# Fitting a minibinder to a helical patch on pantothenate synthetase

On the surface of pantothenate synthetase, two helical stretches and the loop that follows them form a patch with aromatic side chains at one end, small alanines in the middle and exposed backbone at the other. An 83-residue minibinder covers it with its second and third helices.

Target sequence: MSLIGTAREWDAFCTRHNRKNETLGFVPTLGCLHEGHLSLIRKAKEQNDLVAVSVFVNPTQFGPGEDYEAYPRDIERDHRLATEAGADVVFHPAAEEIYPRGASTEVEVKGPLTQKLCGASRPIHFKGVATVVSILFHIIGPDRAYFGQKDAQQVAVLKKMVRDLHIPVELVVCPIVREADGLAKSSRNRYLSPAERQQAAALYRGLQQARGYLASVAGGCADAAWLKEMIRAEIQAQPLAEVEYVEILDSDTLDDIHTVGPEKNALAAVAVRFGKTRLIDNMILTPEIGR

Starting binder: SKELEELEKMMKEFLEINPEEMSEEELKKKLKVASKAIKLLGALLIGGGLNSEEARKKFEKVVKKTKEIKEKVKEKKKEKKKQ

Here is the predicted structure of the unmutated complex.
Amino acid sequence: MSLIGTAREWDAFCTRHNRKNETLGFVPTLGCLHEGHLSLIRKAKEQNDLVAVSVFVNPTQFGPGEDYEAYPRDIERDHRLATEAGADVVFHPAAEEIYPRGASTEVEVKGPLTQKLCGASRPIHFKGVATVVSILFHIIGPDRAYFGQKDAQQVAVLKKMVRDLHIPVELVVCPIVREADGLAKSSRNRYLSPAERQQAAALYRGLQQARGYLASVAGGCADAAWLKEMIRAEIQAQPLAEVEYVEILDSDTLDDIHTVGPEKNALAAVAVRFGKTRLIDNMILTPEIGR
Amino acid sequence: SKELEELEKMMKEFLEINPEEMSEEELKKKLKVASKAIKLLGALLIGGGLNSEEARKKFEKVVKKTKEIKEKVKEKKKEKKKQ
């Protein structure tokens, strides 16, 4: 009943639910739900009368050689998990519903923000994300949309899009949900071999070491290049890990920073490959976050 | 201190290897030594047993050497698959 696939069905759902008088929270996903997604759904349910979850593996945000074809798809499982977490409806459109035949319109956030971090290695990724999220926002019409801090650059890009286009939605950013050893939960973790899975904890350990050092130094100041080397060293020691980047950036603007200190929120962000599997993680390093 | 002496021993063992002369399995064992050295280095730095400049130099050496070793491990893996 709560699984729909078209904008027409969505409009009918809104009519039945007196949407005018109820707030709507929205959790867009690629599917393959895990605790990270479920935490977003639960948060949305706390803050809104209705919660919608989308499950759509967006072809336009995957580049050549990426895992579009291999991406896990199990709508029955995703629908069950989303419902159990508090979703009132799951929107699971076909690609043709999102991208009608002859579609030729895109949304692109330009400039350094989309060219750093993941954008350097995935040049079409954030255009694909901005386009699909804009489409989903127009179809769904949410009051609030929920994203995890794990995708910090995506969050920054979407915030800029929403501001620039005057989209009437509040973006809510939720903390990273982690495994017991600190590995950020991700649908792509399932691709890891047992050995790779053991070594993947190094991402979090490296980030923690940098934050711990910054917390231990008098004055709370450290050179960003030095902190990057500390993080890189932990990850590089893992035989199966291939570091793509270690960056320390202004957490608000994603501009490069040279010195980390108490007056700025610094974001440390990493991307690491284990074979064909690409993992990302990040951590706010500054003293205010001294968790 | 005892911890600093242990670190120096591990780093000497790790930094002096010639990856060209080692098997894939031997190189993987050396990366485990590097991982232990990195953890001890971090603990000494946080605990005040090593100043930041000394620590930075040691981390840089470890990063450079681990990159060299991992490139060699990849080469040996490819050679194995071709056989």
């Amino acid at each position: 009943m709560s699984l729909i696939g078209t904008a027409r069905e969505w409009d009918a759902f809104c009519t039945r639910h007196n949407r005018k008088n109820e707030t709507l929270g929205f959790v867009p996903t690629l599917g393959c739900l895990h605790e990270g997604h479920l935490s977003l759904i639960r948060k949305a349910k706390e803050q809104n009368d209705l919660v919608a979850v989308s499950v759509f593996v967006n072809p336009t945000q995957f580049g050549p050689g990426e895992d579009y074809e291999a991406y896990p798809r199990d709508i029955e499982r995703d629908h069950r998990l989303a419902t159990e977490a508090g979703a009132d409806v799951v929107f699971h459109p076909a690609a043709e519903e999102i991208y009608p035949r002859g579609a030729s319109t895109e949304v692109e956030v330009k400039g350094p923000l989309t060219q750093k971090l993941c954008g350097a290695s995935r040049p079409i990724h954030f255009k694909g994300v901005a386009t699909v999220v804009s489409i989903l926002f127009h179809i769904i019409g949410p009051d609030r949309a929920y994203f995890g801090q794990k995708d910090a650059q995506q969050v920054a890009v979407l915030k800029k899009m929403v501001r620039d286009l005057h989209i009437p939605v509040e973006l809510v950013v939720c903390p990273i949900v982690r495994e017991a050893d600190g590995l950020a939960k991700s649908s792509r973790n399932r691709y890891l071999s047992p050995a790779e899975r053991q070594q993947a904890a190094a991402l979090y350990r490296g980030l923690q070491q940098a934050r711990g050092y910054l917390a231990s130094v008098a004055g709370g100041c450290a050179d960003a290049a030095w902190l990057k080397e500390m993080i890189r060293a932990e990850i590089q020691a893992q035989p199966l890990a291939e570091v793509e980047y270690v960056e320390i950036l202004d957490s608000d603007t994603l501009d490069d920073i040279h010195t980390v200190g108490p007056e700025k929120n610094a974001l440390a962000a990493v991307a690491v490959r284990f074979g064909k599997t690409r993992l990302i993680d990040n951590m706010i390093l500054t003293p205010e976050i001294g968790r | 201190s005892k911890e600093l002496e242990e670190l120096e021993k591990m780093m000497k063992e790790f930094l002096e290897i010639n990856p060209e002369e080692m098997s894939e399995e031997e190189l993987k064992k050396k990366l485990k030594v590097a991982s232990k050295a990195i953890k001890l280095l971090g603990a000494l730095l946080i605990g005040g047993g090593l100043n930041s400049e000394e620590a930075r130099k040691k981390f840089e050496k470890v990063v450079k050497k681990t990159k060299e070793i991992k490139e060699k491990v990849k080469e040996k893996k490819k050679e194995k698959k071709k056989q």

Plausible as they may be, all the structures and binding effects here are computed predictions, not measurements. Each step makes two mutations in the baseline, the best design so far, so neither can usually take sole credit or blame.

## The middle of the patch and its flanks

Step 1, I38T + T66H, ranks far worse than the starting baseline. Before the change, binder Ile38 rests against target Ala233 and Glu234, and binder Thr66 against target Gln236. The variant cannot be placed reliably. Threonine may be too small and polar to replace isoleucine, or histidine too bulky for its site.

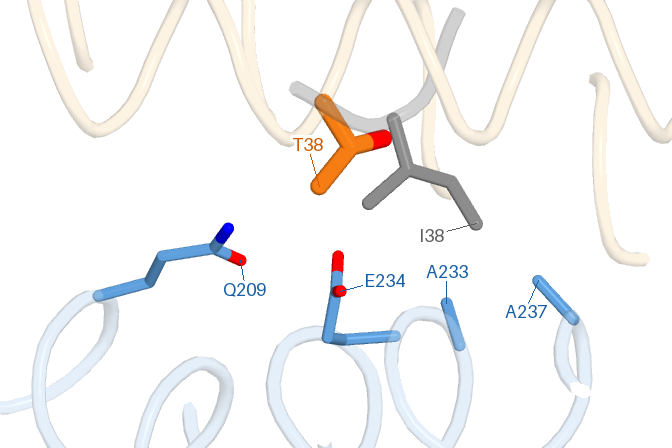
I38T beside target Ala233 and Glu234, with the old side chain in gray, the new one in orange and target residues in blue. In every panel, a dashed line is a polar contact in that particular model; a bond that most other predictions lack is treated as absent in the text.

Step 2, S35R + R56Q, is inferior by the score. Binder Ser35 originally grazes target Glu234, Ala237 and Gln238, while binder Arg56 forms a salt bridge with target Asp223 and leans on Trp226. No dependable pose emerges, but a long arginine may fit poorly in the serine's place.

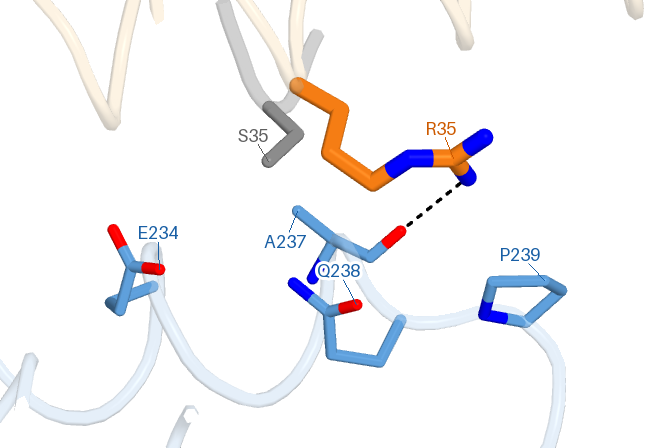
S35R with target Glu234, Ala237, Gln238 and Pro239.

With L31F + F59I in step 3, the modelled interface deteriorates sharply. In the baseline, binder Leu31 touches target Pro239, and binder Phe59 spans target Trp226, Met230 and Ala233. The variant's placement is uncertain. A branched isoleucine plausibly cannot cover the surface that a flat ring does.

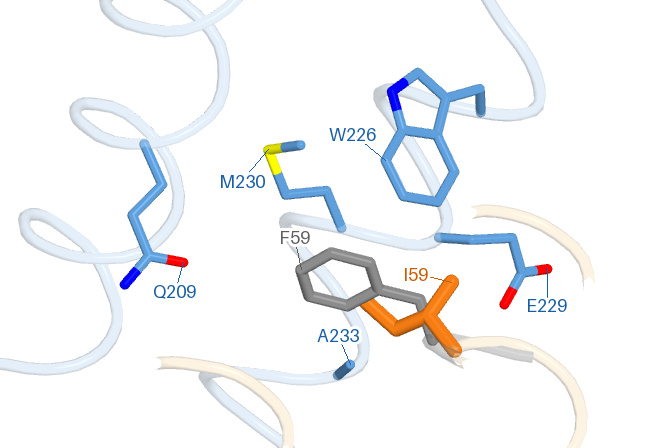
F59I with target Trp226, Met230 and Ala233.

Step 4, I46T + F59L, also ranks far worse, again without a trustworthy pose. The ring at binder position 59 is gone, and binder Ile46, which lies against target Gly212 and Tyr213, becomes smaller and more polar. Either change could thin the hydrophobic contact.

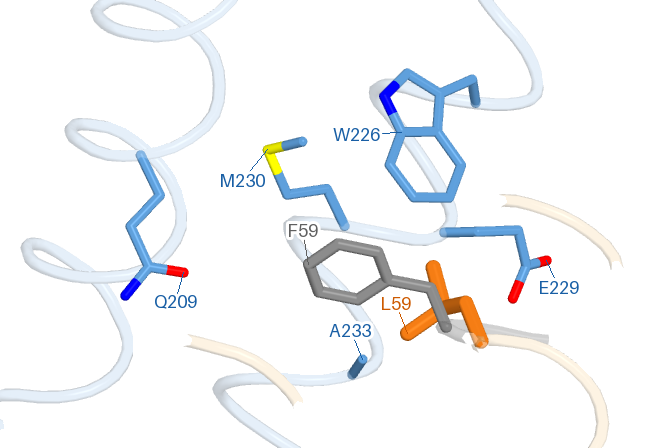
F59L with target Trp226, Met230 and Ala233.

A34K + V63I, step 5, is far inferior by the score. Binder Ala34 starts in glancing contact with target Ala237, and binder Val63 sits against target Arg232 and Ala233. Both side chains grow, so crowding between the helices is a reasonable guess, though there is no reliable model to confirm it.

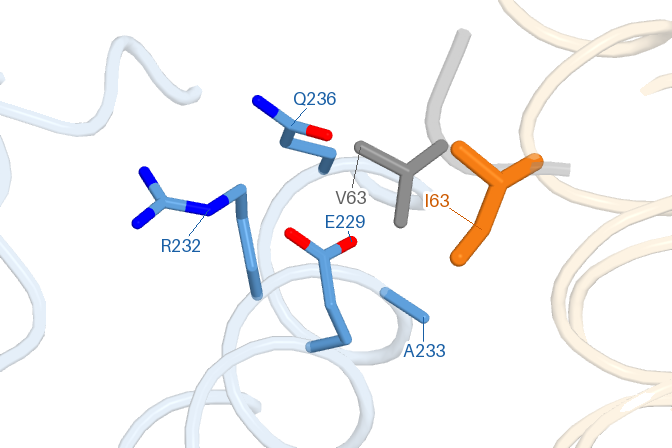
V63I with target Glu229, Arg232, Ala233 and Gln236.

## The rims near target Pro239 and Asp223

In step 6, K28M + R56Q, the modelled interface improves. Binder Lys28 only brushes target Pro239, whereas Met28 settles against it, a sensible pairing of a nonpolar chain with a nonpolar ring. Binder Gln56 gives up the salt bridge to target Asp223 but stays on Trp226, and binder Thr66 and the Val63 backbone gain hydrogen bonds to target Gln236. Both mutations enter the baseline. Since R56Q is tolerated here, S35R looks the likelier problem in step 2.

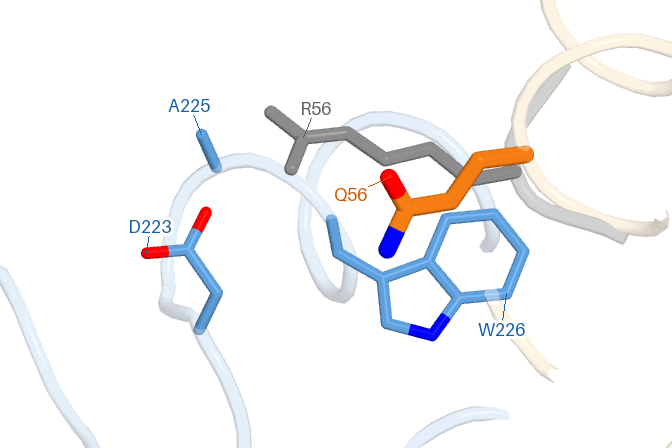
R56Q with target Asp223, Ala225 and Trp226.

Step 7, L31F + E71K, ranks better again, and both mutations are carried forward. Binder Phe31 keeps the leucine's contact with target Pro239 and also reaches Ala237. Binder position 71 has no lasting contact with the target in either form, so the broader ring is the more visible explanation, although the charge reversal may contribute. The result also casts suspicion on F59I in step 3.

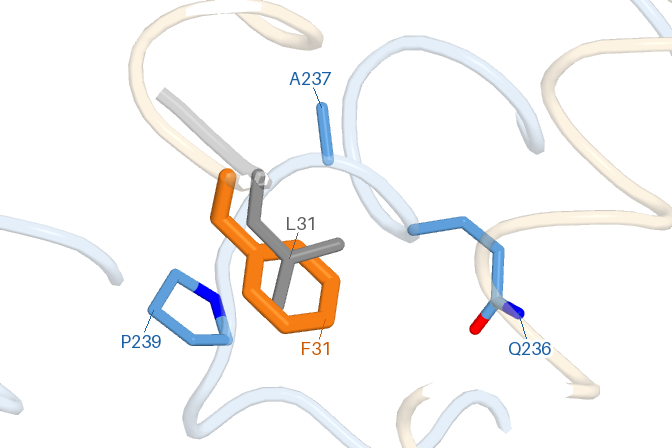
L31F with target Gln236, Ala237 and Pro239.

## The aromatic end and the loop backbone

Step 8, L45W + Q56L, is inferior to this baseline by the score. Binder Trp45 retains the leucine's contacts with target Tyr213 and Trp226, adds a hydrogen bond to Tyr213 and reaches Met230. Binder Leu56 touches target Glu229 as well as Trp226. However, binder Ala55 and Phe59 both lose Trp226, suggesting that the new contacts come at the expense of the existing fit.

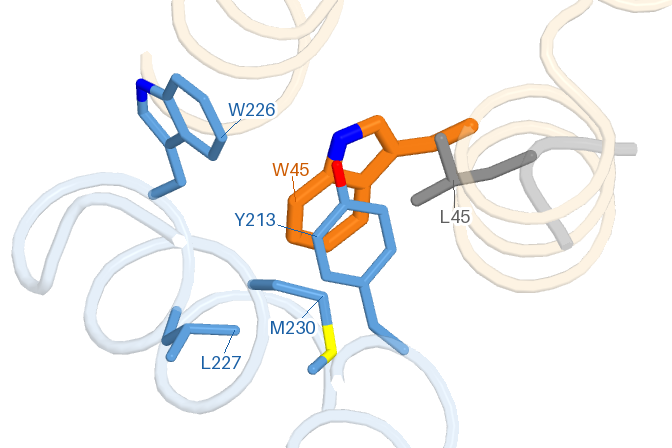
L45W with target Tyr213, Trp226 and Met230.

A55Y + K70N in step 9 ranks far worse. Binder Lys70 donates hydrogen bonds to the backbone of target Gln236, Gln238 and Ala241, while the shorter Asn70 makes no stable contact. Binder Tyr55 extends beyond the alanine's partner, target Trp226, to Tyr213 and Met230, but binder Leu45 loses Trp226 and binder Ile46 loses Tyr213. The damage may therefore come from both ends of the interface.

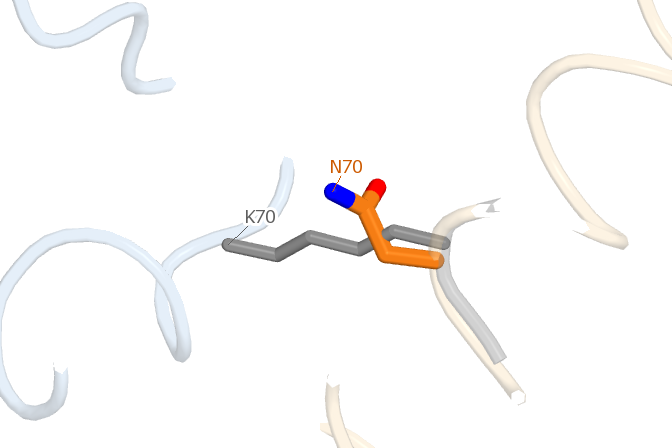
K70N, with the old binder laid onto the new pose and no target residue near enough to draw.

Step 10 brings Q56R + K67L, and the modelled interface deteriorates greatly as the binder shifts. Its Arg56 now meets target Tyr213 and the Ser216 backbone instead of Trp226. Binder Leu67 lies against target Glu229, Arg232 and Ala233, whereas the lysine only skimmed Gln236. Arginine at 56 is compatible with the starting pose, so the new hydrophobic side chain may be what favors a different alignment.

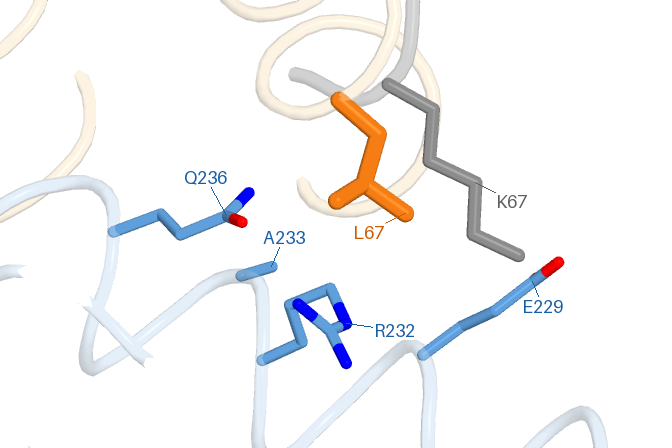
K67L with target Glu229, Arg232, Ala233 and Gln236, the old binder laid onto the new pose.

Step 11, S35G + K70E, is far inferior by the score. In this baseline, binder Ser35 hydrogen-bonds to target Gln238 and the Ala237 backbone, and glycine loses those bonds. Binder Glu70 leaves the loop backbone for a salt bridge with target Arg232 and a hydrogen bond to Gln236. The pose moves, taking binder Met28 and Phe31 off target Pro239. A carboxylate cannot donate hydrogen bonds to backbone carbonyls as lysine does, and glycine may also loosen the helix.

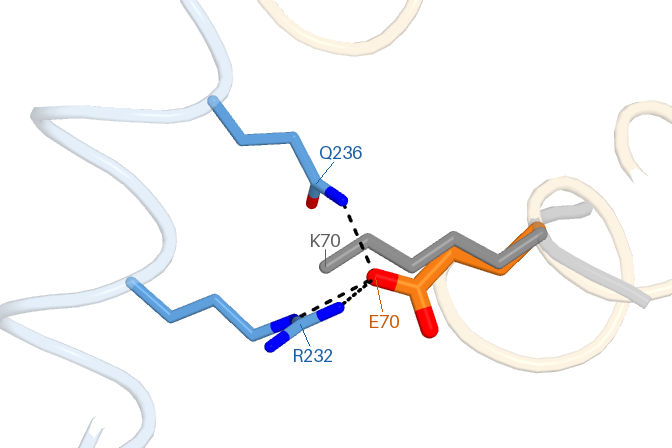
K70E with target Arg232 and Gln236, the old binder laid onto the new pose.

L45H + Q56R, step 12, ranks far worse. Binder His45 still touches target Tyr213 and Trp226 and adds a hydrogen bond to the tyrosine, while binder Arg56 stays on Trp226 without recovering its salt bridge. Target Glu229 loses contact with binder Val63 and has the like charge of binder Glu60 nearby. These modest changes do not explain so large a drop, though partly burying a polar histidine could be costly.

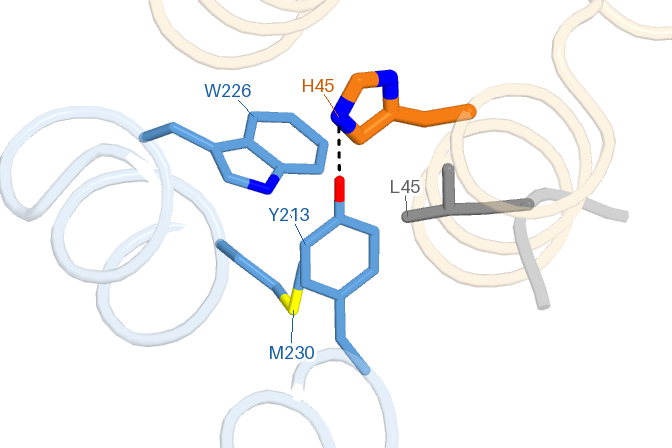
L45H with target Tyr213, Trp226 and Met230.

Step 13, Q56I + K74M, leaves the ranking about level, so the baseline stands. Binder Ile56 contacts target Trp226 as the glutamine does, and binder Met74 drops the lysine's salt bridge to target Glu242. Binder Ser52 gains a hydrogen bond to target Tyr213, while binder Ala55 and Phe59 come off Trp226. Either that salt bridge matters little or the gains and losses cancel.

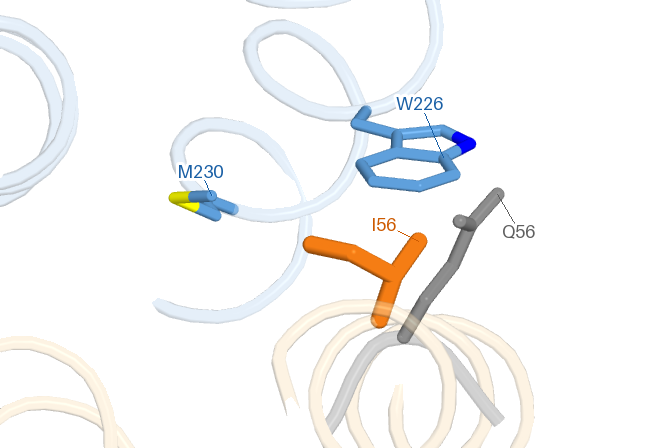
Q56I with target Trp226 and Met230.

With F31L + K70F in step 14, the modelled interface deteriorates severely, and no convincing pose remains. The binder loses the ring that covers target Ala237 and Pro239, along with the amine that bonds to the loop backbone. Leu31 is workable in the starting design, which makes the loss of Lys70 the more probable cause.

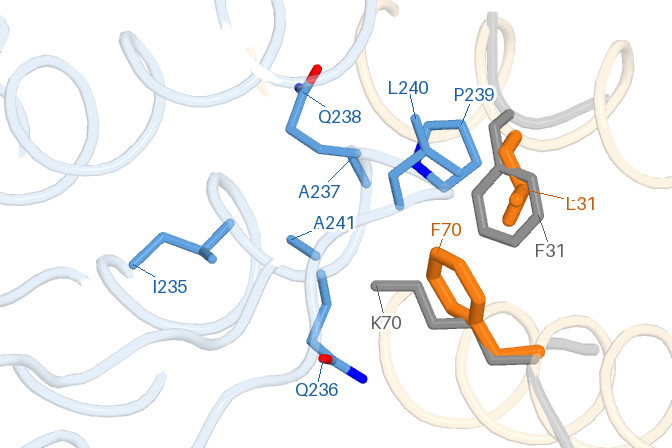
K70F and F31L with target Ile235 through Ala241, the variant laid onto the earlier design's pose.

## Along the target helices, from Gly212 to Ala237

Step 15, I46M + F59Y, is superior by the score and becomes the baseline. Binder Ile46 by now touches only target Tyr213, whereas the longer, flexible Met46 lies across Gly212, Tyr213 and Ser216. Binder Tyr59 preserves the phenylalanine's contacts with target Trp226, Met230 and Ala233. Wider coverage with the ring retained is a plausible reason for the gain, though the two effects cannot be separated.

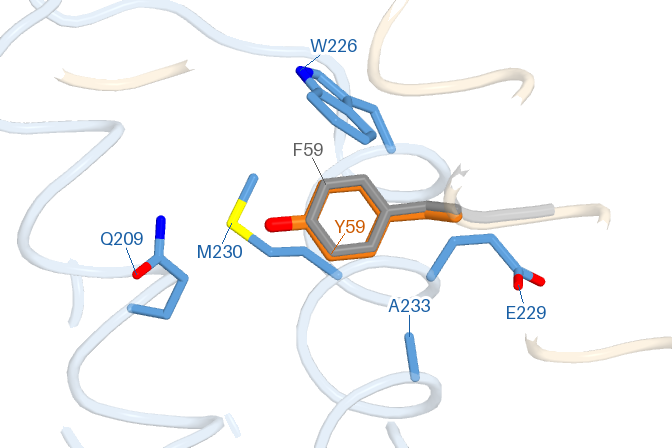
F59Y with target Trp226, Met230 and Ala233.

Step 16, A34S + V63Y, ranks far worse, and the variant cannot be positioned with confidence. Tyrosine is much larger than binder Val63, which fits against target Arg232 and Ala233, and binder Ser34 adds a hydroxyl where alanine skims target Ala237. As in step 5, crowding is plausible, but the same two positions change together and either could be responsible.

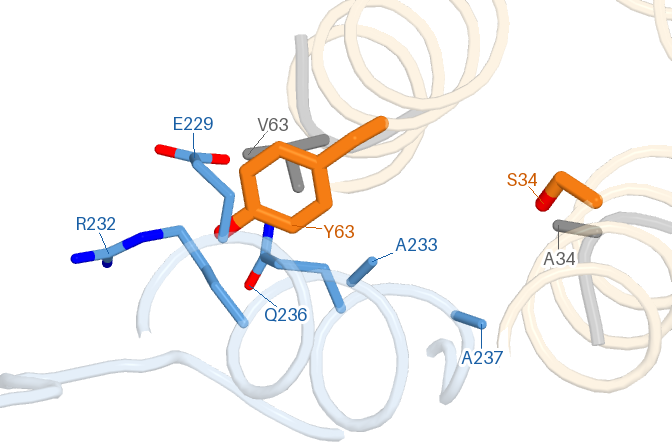
V63Y and A34S with target Arg232, Ala233 and Ala237, the variant laid onto the earlier design's pose.

## The whole interface

The best design comes from step 15 and carries K28M + L31F + I46M + R56Q + F59Y + E71K. It ranks far better than the start, and its interface is predicted with confidence.

Final binder: SKELEELEKMMKEFLEINPEEMSEEELMKKFKVASKAIKLLGALLMGGGLNSEEAQKKYEKVVKKTKEIKKKVKEKKKEKKKQ

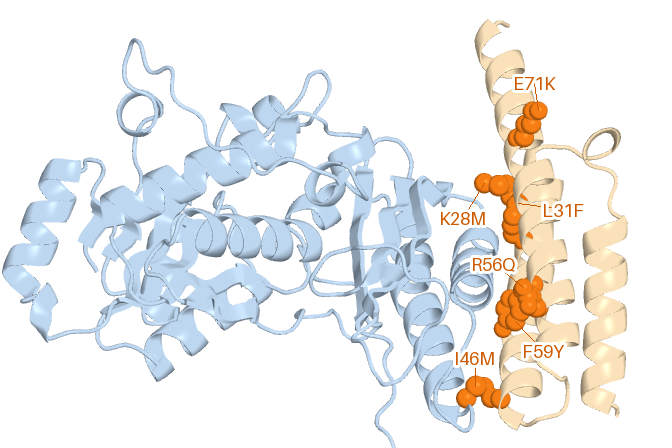
The final complex, with the target in pale blue, the binder in pale orange and side chains that differ from the start as orange spheres.

Over the target's helices, the predictions favor a closely fitted, largely hydrophobic face. That means an aromatic ring at binder position 59 over target Trp226, Met230 and Ala233, leucine at 45 and methionine at 46 against target Tyr213, and isoleucine at 38 and valine at 63 beside target Ala233. Binder positions 34 and 55 remain alanines.

At the loop, they favor binder Lys70 donating hydrogen bonds to the target backbone, since every variant that replaces it ranks far worse. Binder Ser35 and Thr66 supply small polar partners for target Gln238 and Gln236, while binder Met28 and Phe31 give target Pro239 nonpolar cover. The salt bridges from binder positions 56 and 74 appear dispensable.

With the caution that all mutations come in pairs, the predictions argue against aliphatic replacements at binder position 59, tryptophan or histidine at 45, threonine at 38 or 46, leucine at 67, and added bulk at 34, 35, 55 or 63. They favor new contacts that extend the existing fit while leaving the ring at 59 and the lysine at 70 in place.